# Designing a minibinder against a BrnT family toxin

Target, a bacterial BrnT family toxin: MRFEWDPEKAKKNLKKHGVSFEEAVTVFYDPLSATFDDPDHSVGEYRYITIGLSSRDRLLVVAHAERGESLRIINARTATAHERKKHEG

Starting design, an 85-residue minibinder: MSEKERIRALIERAKAENPDFPEELKDSALAALDRPDVIIELVRMPNGITVASMAGDGYSFAFIFDEDDRLINIGEPRRPDEERQ

Predicted starting complex, target first:
């Protein structure tokens, strides 16, 4: 399963949140990452949220969809304090 | 050896050893390394995974390697109309 993303969305996400999609995909190699369904945004595809540590040692929240054999990165940001506490607890 | 030269060597090795990933993606990443706007990063994670990233105006790639420098995944650009199957 390969990672994919829209390069214009990647550019906007980096400007808005300070997180590149190249960094975001590293979250999936964090053995302590956790993935949750995101049914409120599932239109024509299933959407998920994954929380985990990136290659830059930041806790990220990554929105992604699965379509066939690819995983598409939709957005990524640093976790809030509430999200970090919930992830650690 | 510079990070760019290390990334080039990793991708060239992947061309020789990993035919399961599209050659066009590997060639596009190699071409991106020669672009004057490219921003690169090479990171080794504690679990032994290496991530090589290349990004610039209108393109971005992530090549993911295991602890033996074998290519195990690619993150690539894809426009919405290219996602239809």
């Amino acid at each position: 399963m390969r990672f994919e993303w829209d390069p214009e969305k990647a550019k906007k996400n980096l400007k808005k949140h300070g997180v590149s999609f190249e960094e975001a995909v590293t979250v999936f190699y964090d053995p302590l990452s956790a993935t949750f369904d995101d049914p409120d945004h599932s239109v024509g595809e299933y959407r998920y949220i994954t929380i985990g540590l990136s290659s830059r040692d930041r806790l990220l929240v990554v929105a992604h969809a699965e379509r066939g054999e690819s995983l598409r990165i939709i957005n990524a940001r640093t976790a809030t304090a509430h999200e970090r506490k919930k992830h650690e607890g | 050896m510079s990070e760019k030269e290390r990334i080039r060597a990793l991708i060239e090795r992947a061309k020789a050893e990993n035919p399961d990933f599209p050659e066009e993606l590997k060639d596009s990443a190699l071409a991106a390394l020669d672009r004057p706007d490219v921003i690169i990063e090479l990171v080794r994670m504690p679990n032994g995974i290496t991530v090589a990233s290349m990004a610039g105006d209108g393109y971005s790639f992530a090549f993911i390697f295991d602890e033996d420098d074998r290519l195990i995944n690619i993150g690539e650009p894809r426009r919405p109309d290219e996602e239809r199957q």

The site has two adjoining parts. Along one side, the target's N-terminal strand offers backbone hydrogen bonds at F3 and W5, and binder strand 4 pairs with it. The binder loop that follows lies near target E4 and D6. Next to this pairing, the face of the binder's sheet covers the target's helical residues E22, T26 and Y29 and reaches a target loop at S55 and R56.

All structures and outcomes here are computed, with each verdict coming from a predicted interface rather than an experiment. Each variant mutates the running best binder, initially the starting design, and is compared with it. Mutations are carried forward only where stated.

## The paired strand and its surroundings

The first variant combines I74->A and E76->R in strand 4. Binder I74 pairs with the backbone of target F3. Binder E76 pairs with target F3 and W5, while its side chain forms a salt bridge with target R2 and lies near the like-charged E4.

The combination is predicted to be damaging. The backbone bonds persist, and the arginine reverses the charge pattern, attracting target E4 while approaching R2. Losing the strand-favoring isoleucine may be the cost, but the two effects are not separated.

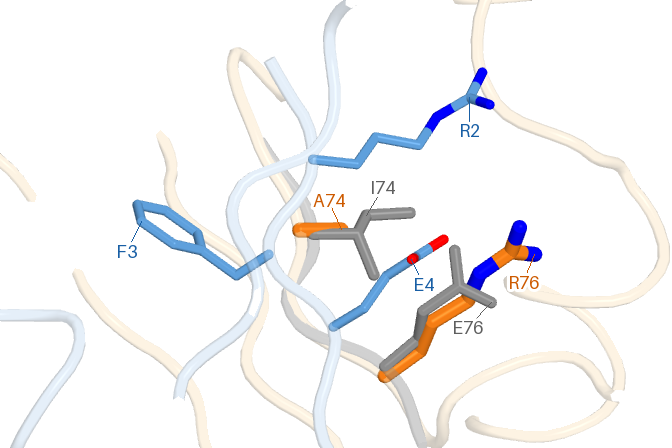
I74->A and E76->R near target R2, F3 and E4, with old side chains gray, new ones orange and target residues blue. In every panel, a dashed line is a polar contact in that particular model; the description keeps to bonds found in a majority of the models.

R79->P changes a loop arginine that only grazes target D6 and E8. This mutation is predicted to be advantageous and enters the running best. The proline rests against target P7, binder P80 meets target D6, and the backbone of binder R78 gains a hydrogen bond to target R72. Proline restricts backbone motion, so it plausibly holds the loop in a shape that suits this surface.

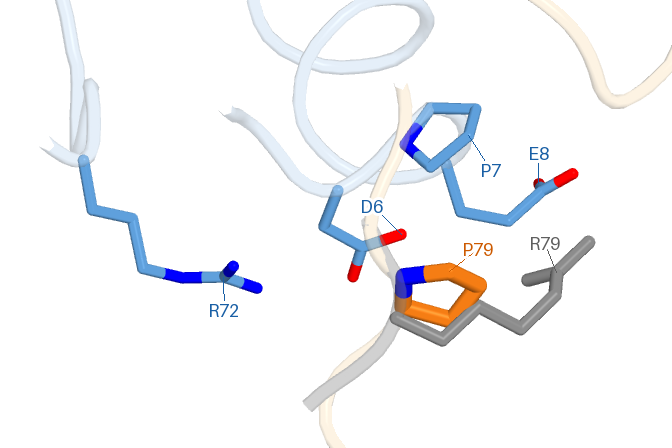
R79->P with target D6, P7, E8 and R72.

A62->I enlarges a strand 3 residue lying against target E22, and E83->L replaces a loop residue that now has no stable target contact. Together they are predicted to be severely damaging. Binder I62 reaches target W5, E22 and V25, while L83 stays free. Although contacts appear along strand 4, binder S60 loses its hydrogen bond to target W5 and binder F21 leaves target R2. The branched side chain may be crowding a snug spot.

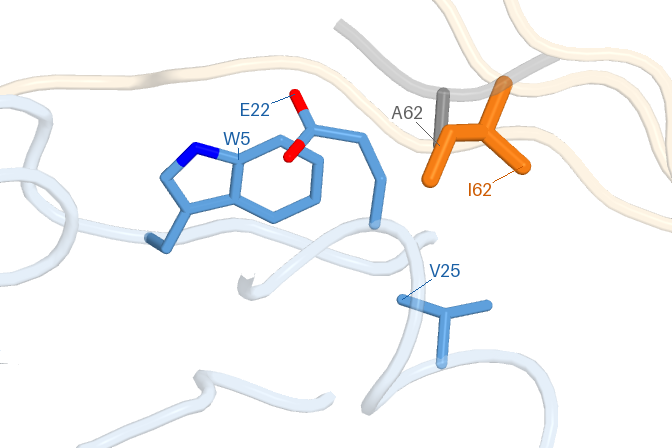
A62->I beside target W5, E22 and V25.

G75->Q adds a side chain in strand 4, where glycine makes only slight contact with target F3 and W5. The predicted effect is highly damaging. The binder can no longer be placed reliably, so its new contacts are unknown. A likely explanation is that the paired strands leave no room for a large side chain here.

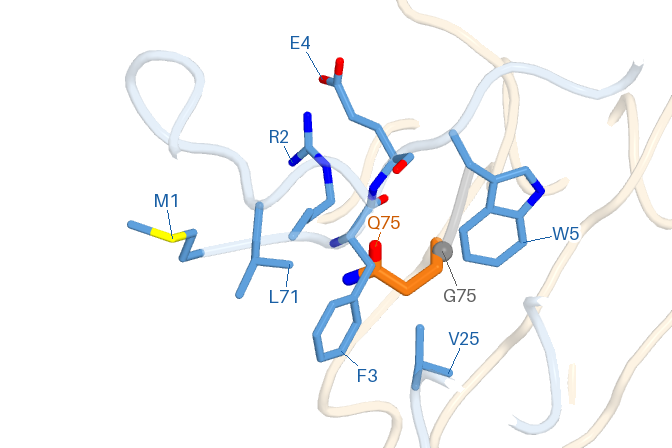
G75->Q laid onto the earlier design's pose, with target M1 through W5, V25 and L71.

The next variant pairs P77->S, at a strand 4 residue touching target P7, with E83->D, at the unengaged loop position. It is predicted to be advantageous, and both mutations are kept. Binder S77 contacts target W5 as well as P7. Binder S60 shifts its packing from target W5 to E22, while binder E76 and P79 ease away from target E4 and P7, respectively. Serine may let the strand end settle better, though D83 could also contribute.

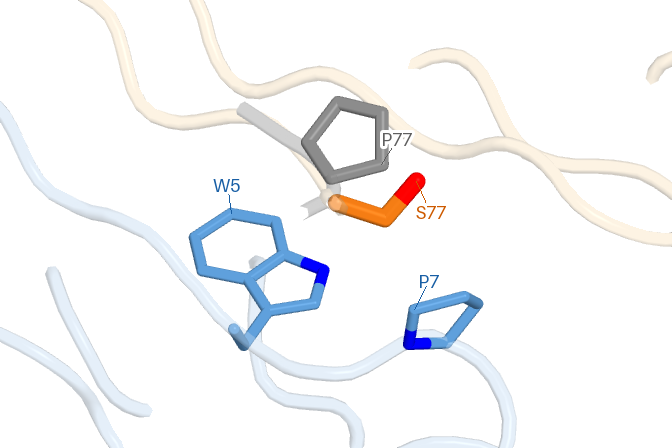
P77->S next to target W5 and P7.

## The sheet and its edge

F61->N removes an aromatic ring from strand 3, at a position with only marginal contact to target E22. The prediction is that this is damaging. The asparagine merely skims target W5 and E22, so the contacts do not explain the result. Phenylalanine may instead support the binder's own fold.

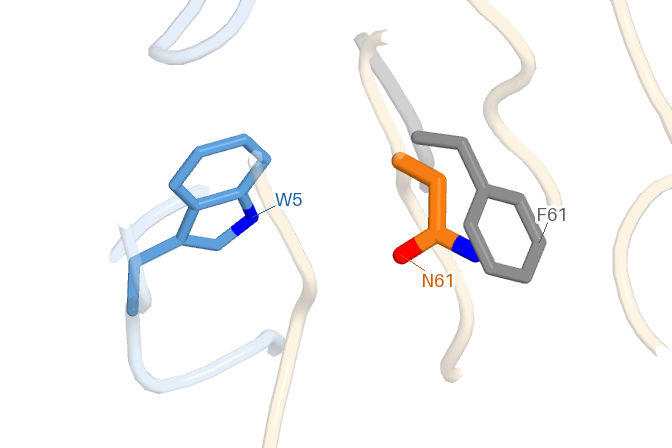
F61->N shown with target W5.

I49->P alters a strand 2 residue resting on target Y29, and E76->K alters one whose backbone pairs with target F3 and W5. This variant is predicted to be damaging. Both new residues keep those contacts, but binder N47 loses its hydrogen bond to the target Y29 backbone, and binder R78 nears the like-charged target R67. Proline lacks an amide hydrogen and may distort the strand and nearby turn, although its effect is not isolated.

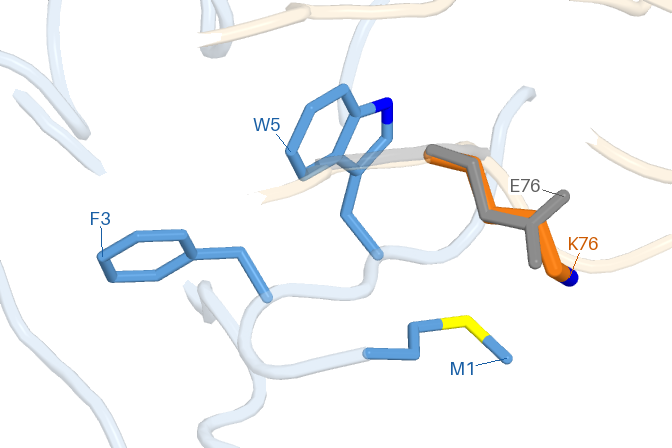
E76->K with target M1, F3 and W5.

G75->I comes with R78->N. The glycine lightly contacts target F3 and W5. The arginine forms a salt bridge with target E4, bonds to the target W5 backbone and lies near target R2. In the prediction, the pair is severely damaging, and no dependable binding arrangement emerges. As with glutamine, bulk at binder position 75 is the likely problem.

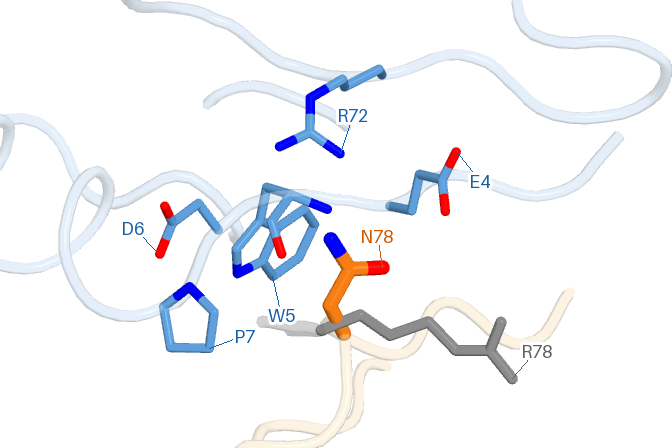
R78->N among target E4, W5, D6, P7 and R72.

R78->L, made alone, replaces that same salt-bridging arginine with a hydrophobic residue. It is predicted to be tolerated, with essentially no change, and the running best keeps R78. Leucine still lies against target E4 and retains the backbone bond to target W5. The salt bridge thus seems dispensable, perhaps because removing the charge also relieves repulsion from target R2.

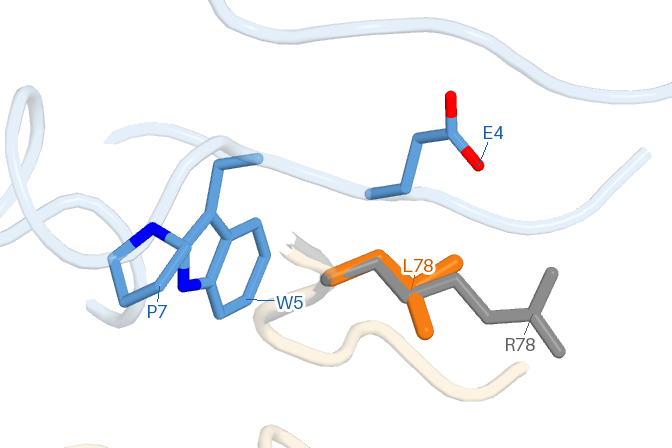
R78->L near target E4, W5 and P7.

E76->Y puts a ring on the residue paired with target F3 and W5, while P79->A replaces a proline that now only brushes target P7. The two are predicted to be tolerated, with no real gain, and are not carried forward. Tyrosine keeps the pairing and adds packing and a hydrogen bond with target E4, while alanine stays at the fringe of target P7. The backbone at position 76 appears to matter more than its side chain.

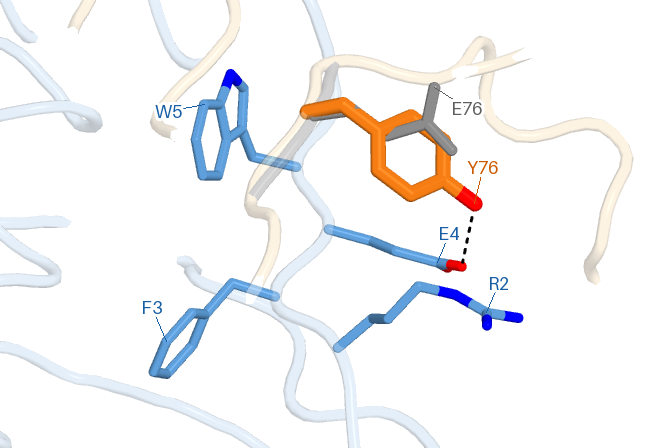
E76->Y across from target R2, F3, E4 and W5.

N73->Y and I74->Q change neighbors in strand 4. Binder N73 sits against target F3 and hydrogen-bonds to target Y29 and the M1 backbone, and binder I74 pairs with target F3. The result is predicted to be strongly damaging, leaving the binder's position uncertain. Tyrosine probably cannot reproduce the compact polar bridge made by asparagine, though losing the isoleucine may also count.

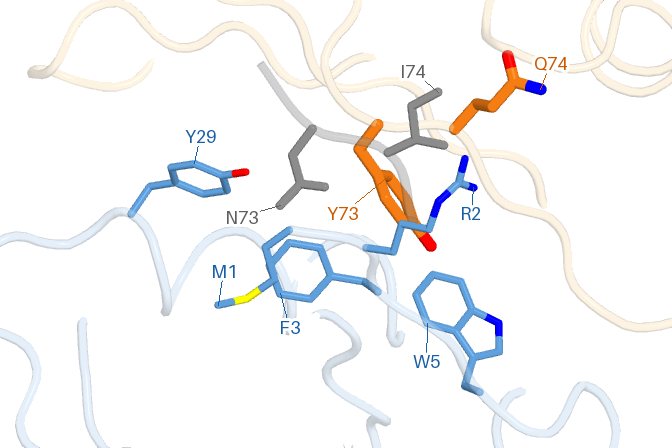
N73->Y and I74->Q with target M1, R2, F3, W5 and Y29.

I74->P changes the same backbone partner of target F3, and S77->N replaces the serine touching target W5 and P7. Prediction rates this variant as very damaging. No trustworthy complex is available to inspect. Proline cannot donate a backbone hydrogen bond, so disrupted strand pairing is a reasonable inference, with the asparagine's share unknown.

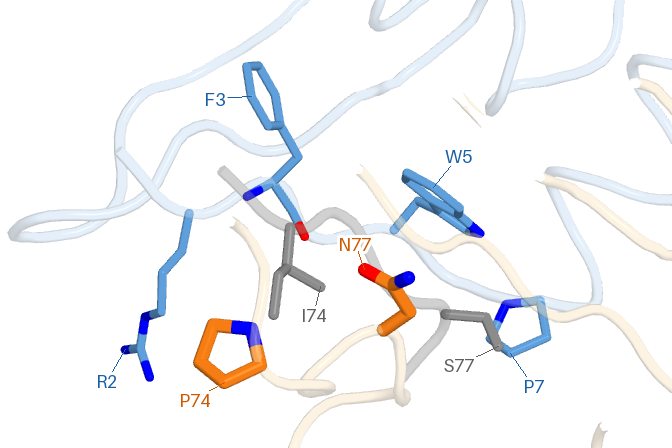
I74->P and S77->N alongside target R2, F3, W5 and P7.

## The flanks at target R56 and R2

E41->D shortens the strand 1 acid that forms a salt bridge with target R56. The shorter side chain is predicted to be tolerated, performing about the same, and E41 stays. Aspartate hardly reaches the arginine, which suggests that this bridge contributes little, as is common where water competes for charged groups.

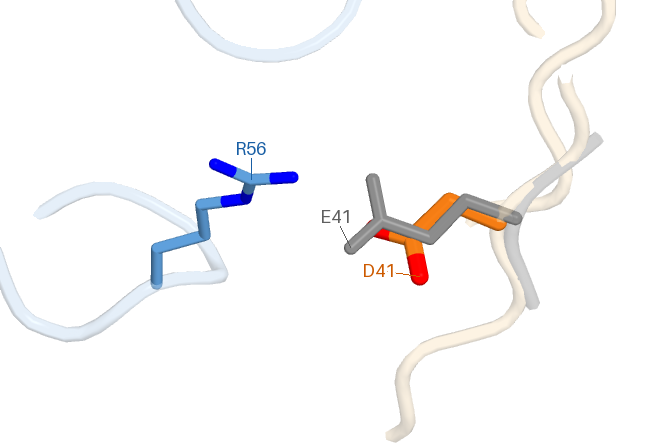
E41->D and target R56.

L25->H affects binder helix 2, where leucine makes glancing contact with target R2. Histidine here is predicted to be damaging. It makes no lasting target contact, and so small a loss does not readily explain the outcome. Leucine may help pack the binder's helix in place.

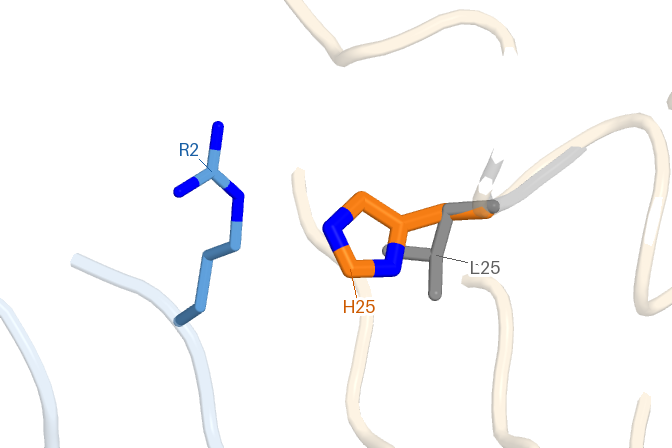
L25->H shown with target R2.

## The patch around target T26

M45->W enlarges a strand 1 residue nestled against target T26 and S55. The mutation is predicted to be highly damaging. Tryptophan keeps both neighbors and also reaches target Y29, D30 and S54, so broader contact does not ensure a better fit. Flexible methionine probably adapts to this surface in a way that a large, rigid ring cannot.

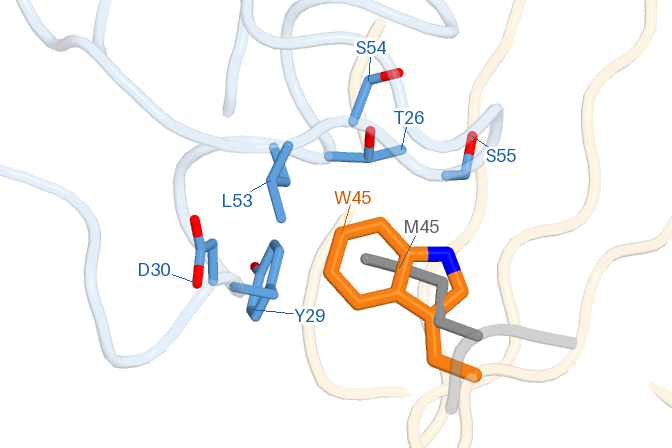
M45->W with target T26, Y29, D30, L53, S54 and S55.

V51->A trims a strand 2 residue lying on target T26, and E76->R returns at the position paired with target F3 and W5. This combination is predicted to be advantageous and becomes the running best. Alanine scarcely meets target T26, and arginine preserves the backbone bonds. Binder I72 gains contact with target Y29, binder I64 leaves target F3, and binder R78 is no longer close to target R2.

A smaller residue at 51 may let the sheet settle differently against the helix, but neither mutation is tested alone. E76->R also belongs to the damaging first variant, so its partner mutation or the surrounding design seems to matter.

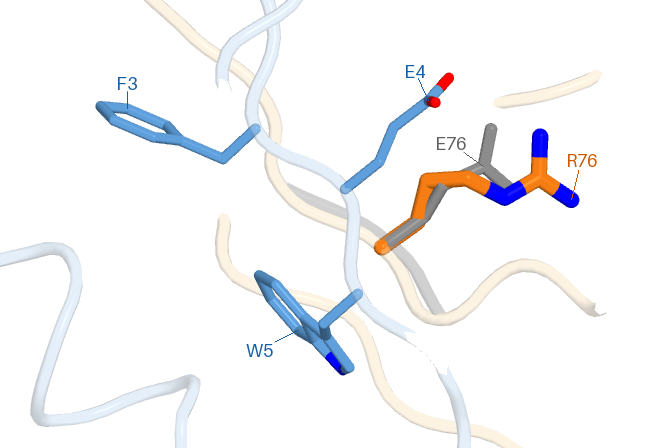
E76->R beside target F3, E4 and W5.

A51->N and F61->L replace residues in faint contact with target T26 and E22, respectively. The predicted outcome is damaging. Asparagine touches target T26 and hydrogen-bonds to the target E22 backbone, leucine remains peripheral, and binder F21 loses target R2. Renewed bulk at 51, loss of the ring at 61, or both may outweigh the added bond.

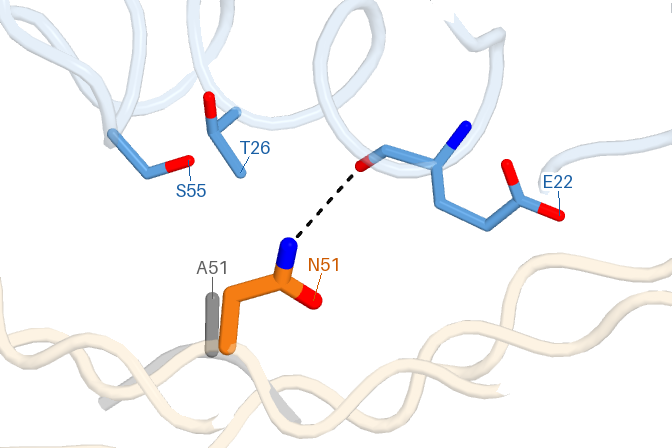
A51->N near target E22, T26 and S55.

## The whole interface

The best design overall carries V51->A, E76->R, P77->S, R79->P and E83->D. Its interface is modelled with confidence and is predicted to be far better than that of the starting design.

Final sequence: MSEKERIRALIERAKAENPDFPEELKDSALAALDRPDVIIELVRMPNGITAASMAGDGYSFAFIFDEDDRLINIGRSRPPDEDRQ

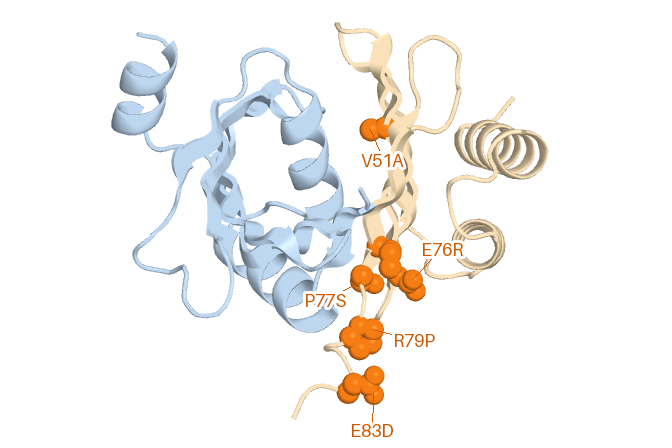
The final complex, with the target pale blue, the binder pale orange and side chains that differ from the start as orange spheres.

The predictions favor a binder that extends the target's sheet, with backbone hydrogen bonds from binder positions 74, 76 and 78 to target F3 and W5. Along this edge they favor a compact polar asparagine at 73, isoleucine at 74 and glycine at 75. Serine at 77 belongs to an advantageous pair, and proline at 79 improves on arginine, though alanine is tolerated there alongside Y76. Side chains at 76 and 78 have more freedom, and the salt bridges to target E4 and R56 appear optional.

Over the target helix, the favored binder face has small residues at 51 and 62, a hydrogen-bonding serine at 60 and flexible methionine at 45. Isoleucines at 49, 64 and 72 meet target Y29, whose backbone bonds to binder N47. Hydrophobic binder residues L25 and F61 are worth keeping despite their minimal target contact. The predictions argue against added bulk at 45, 62 and 75 and against proline at strand positions 49 and 74, although the evidence at 49, 62 and 74 comes only from paired mutations.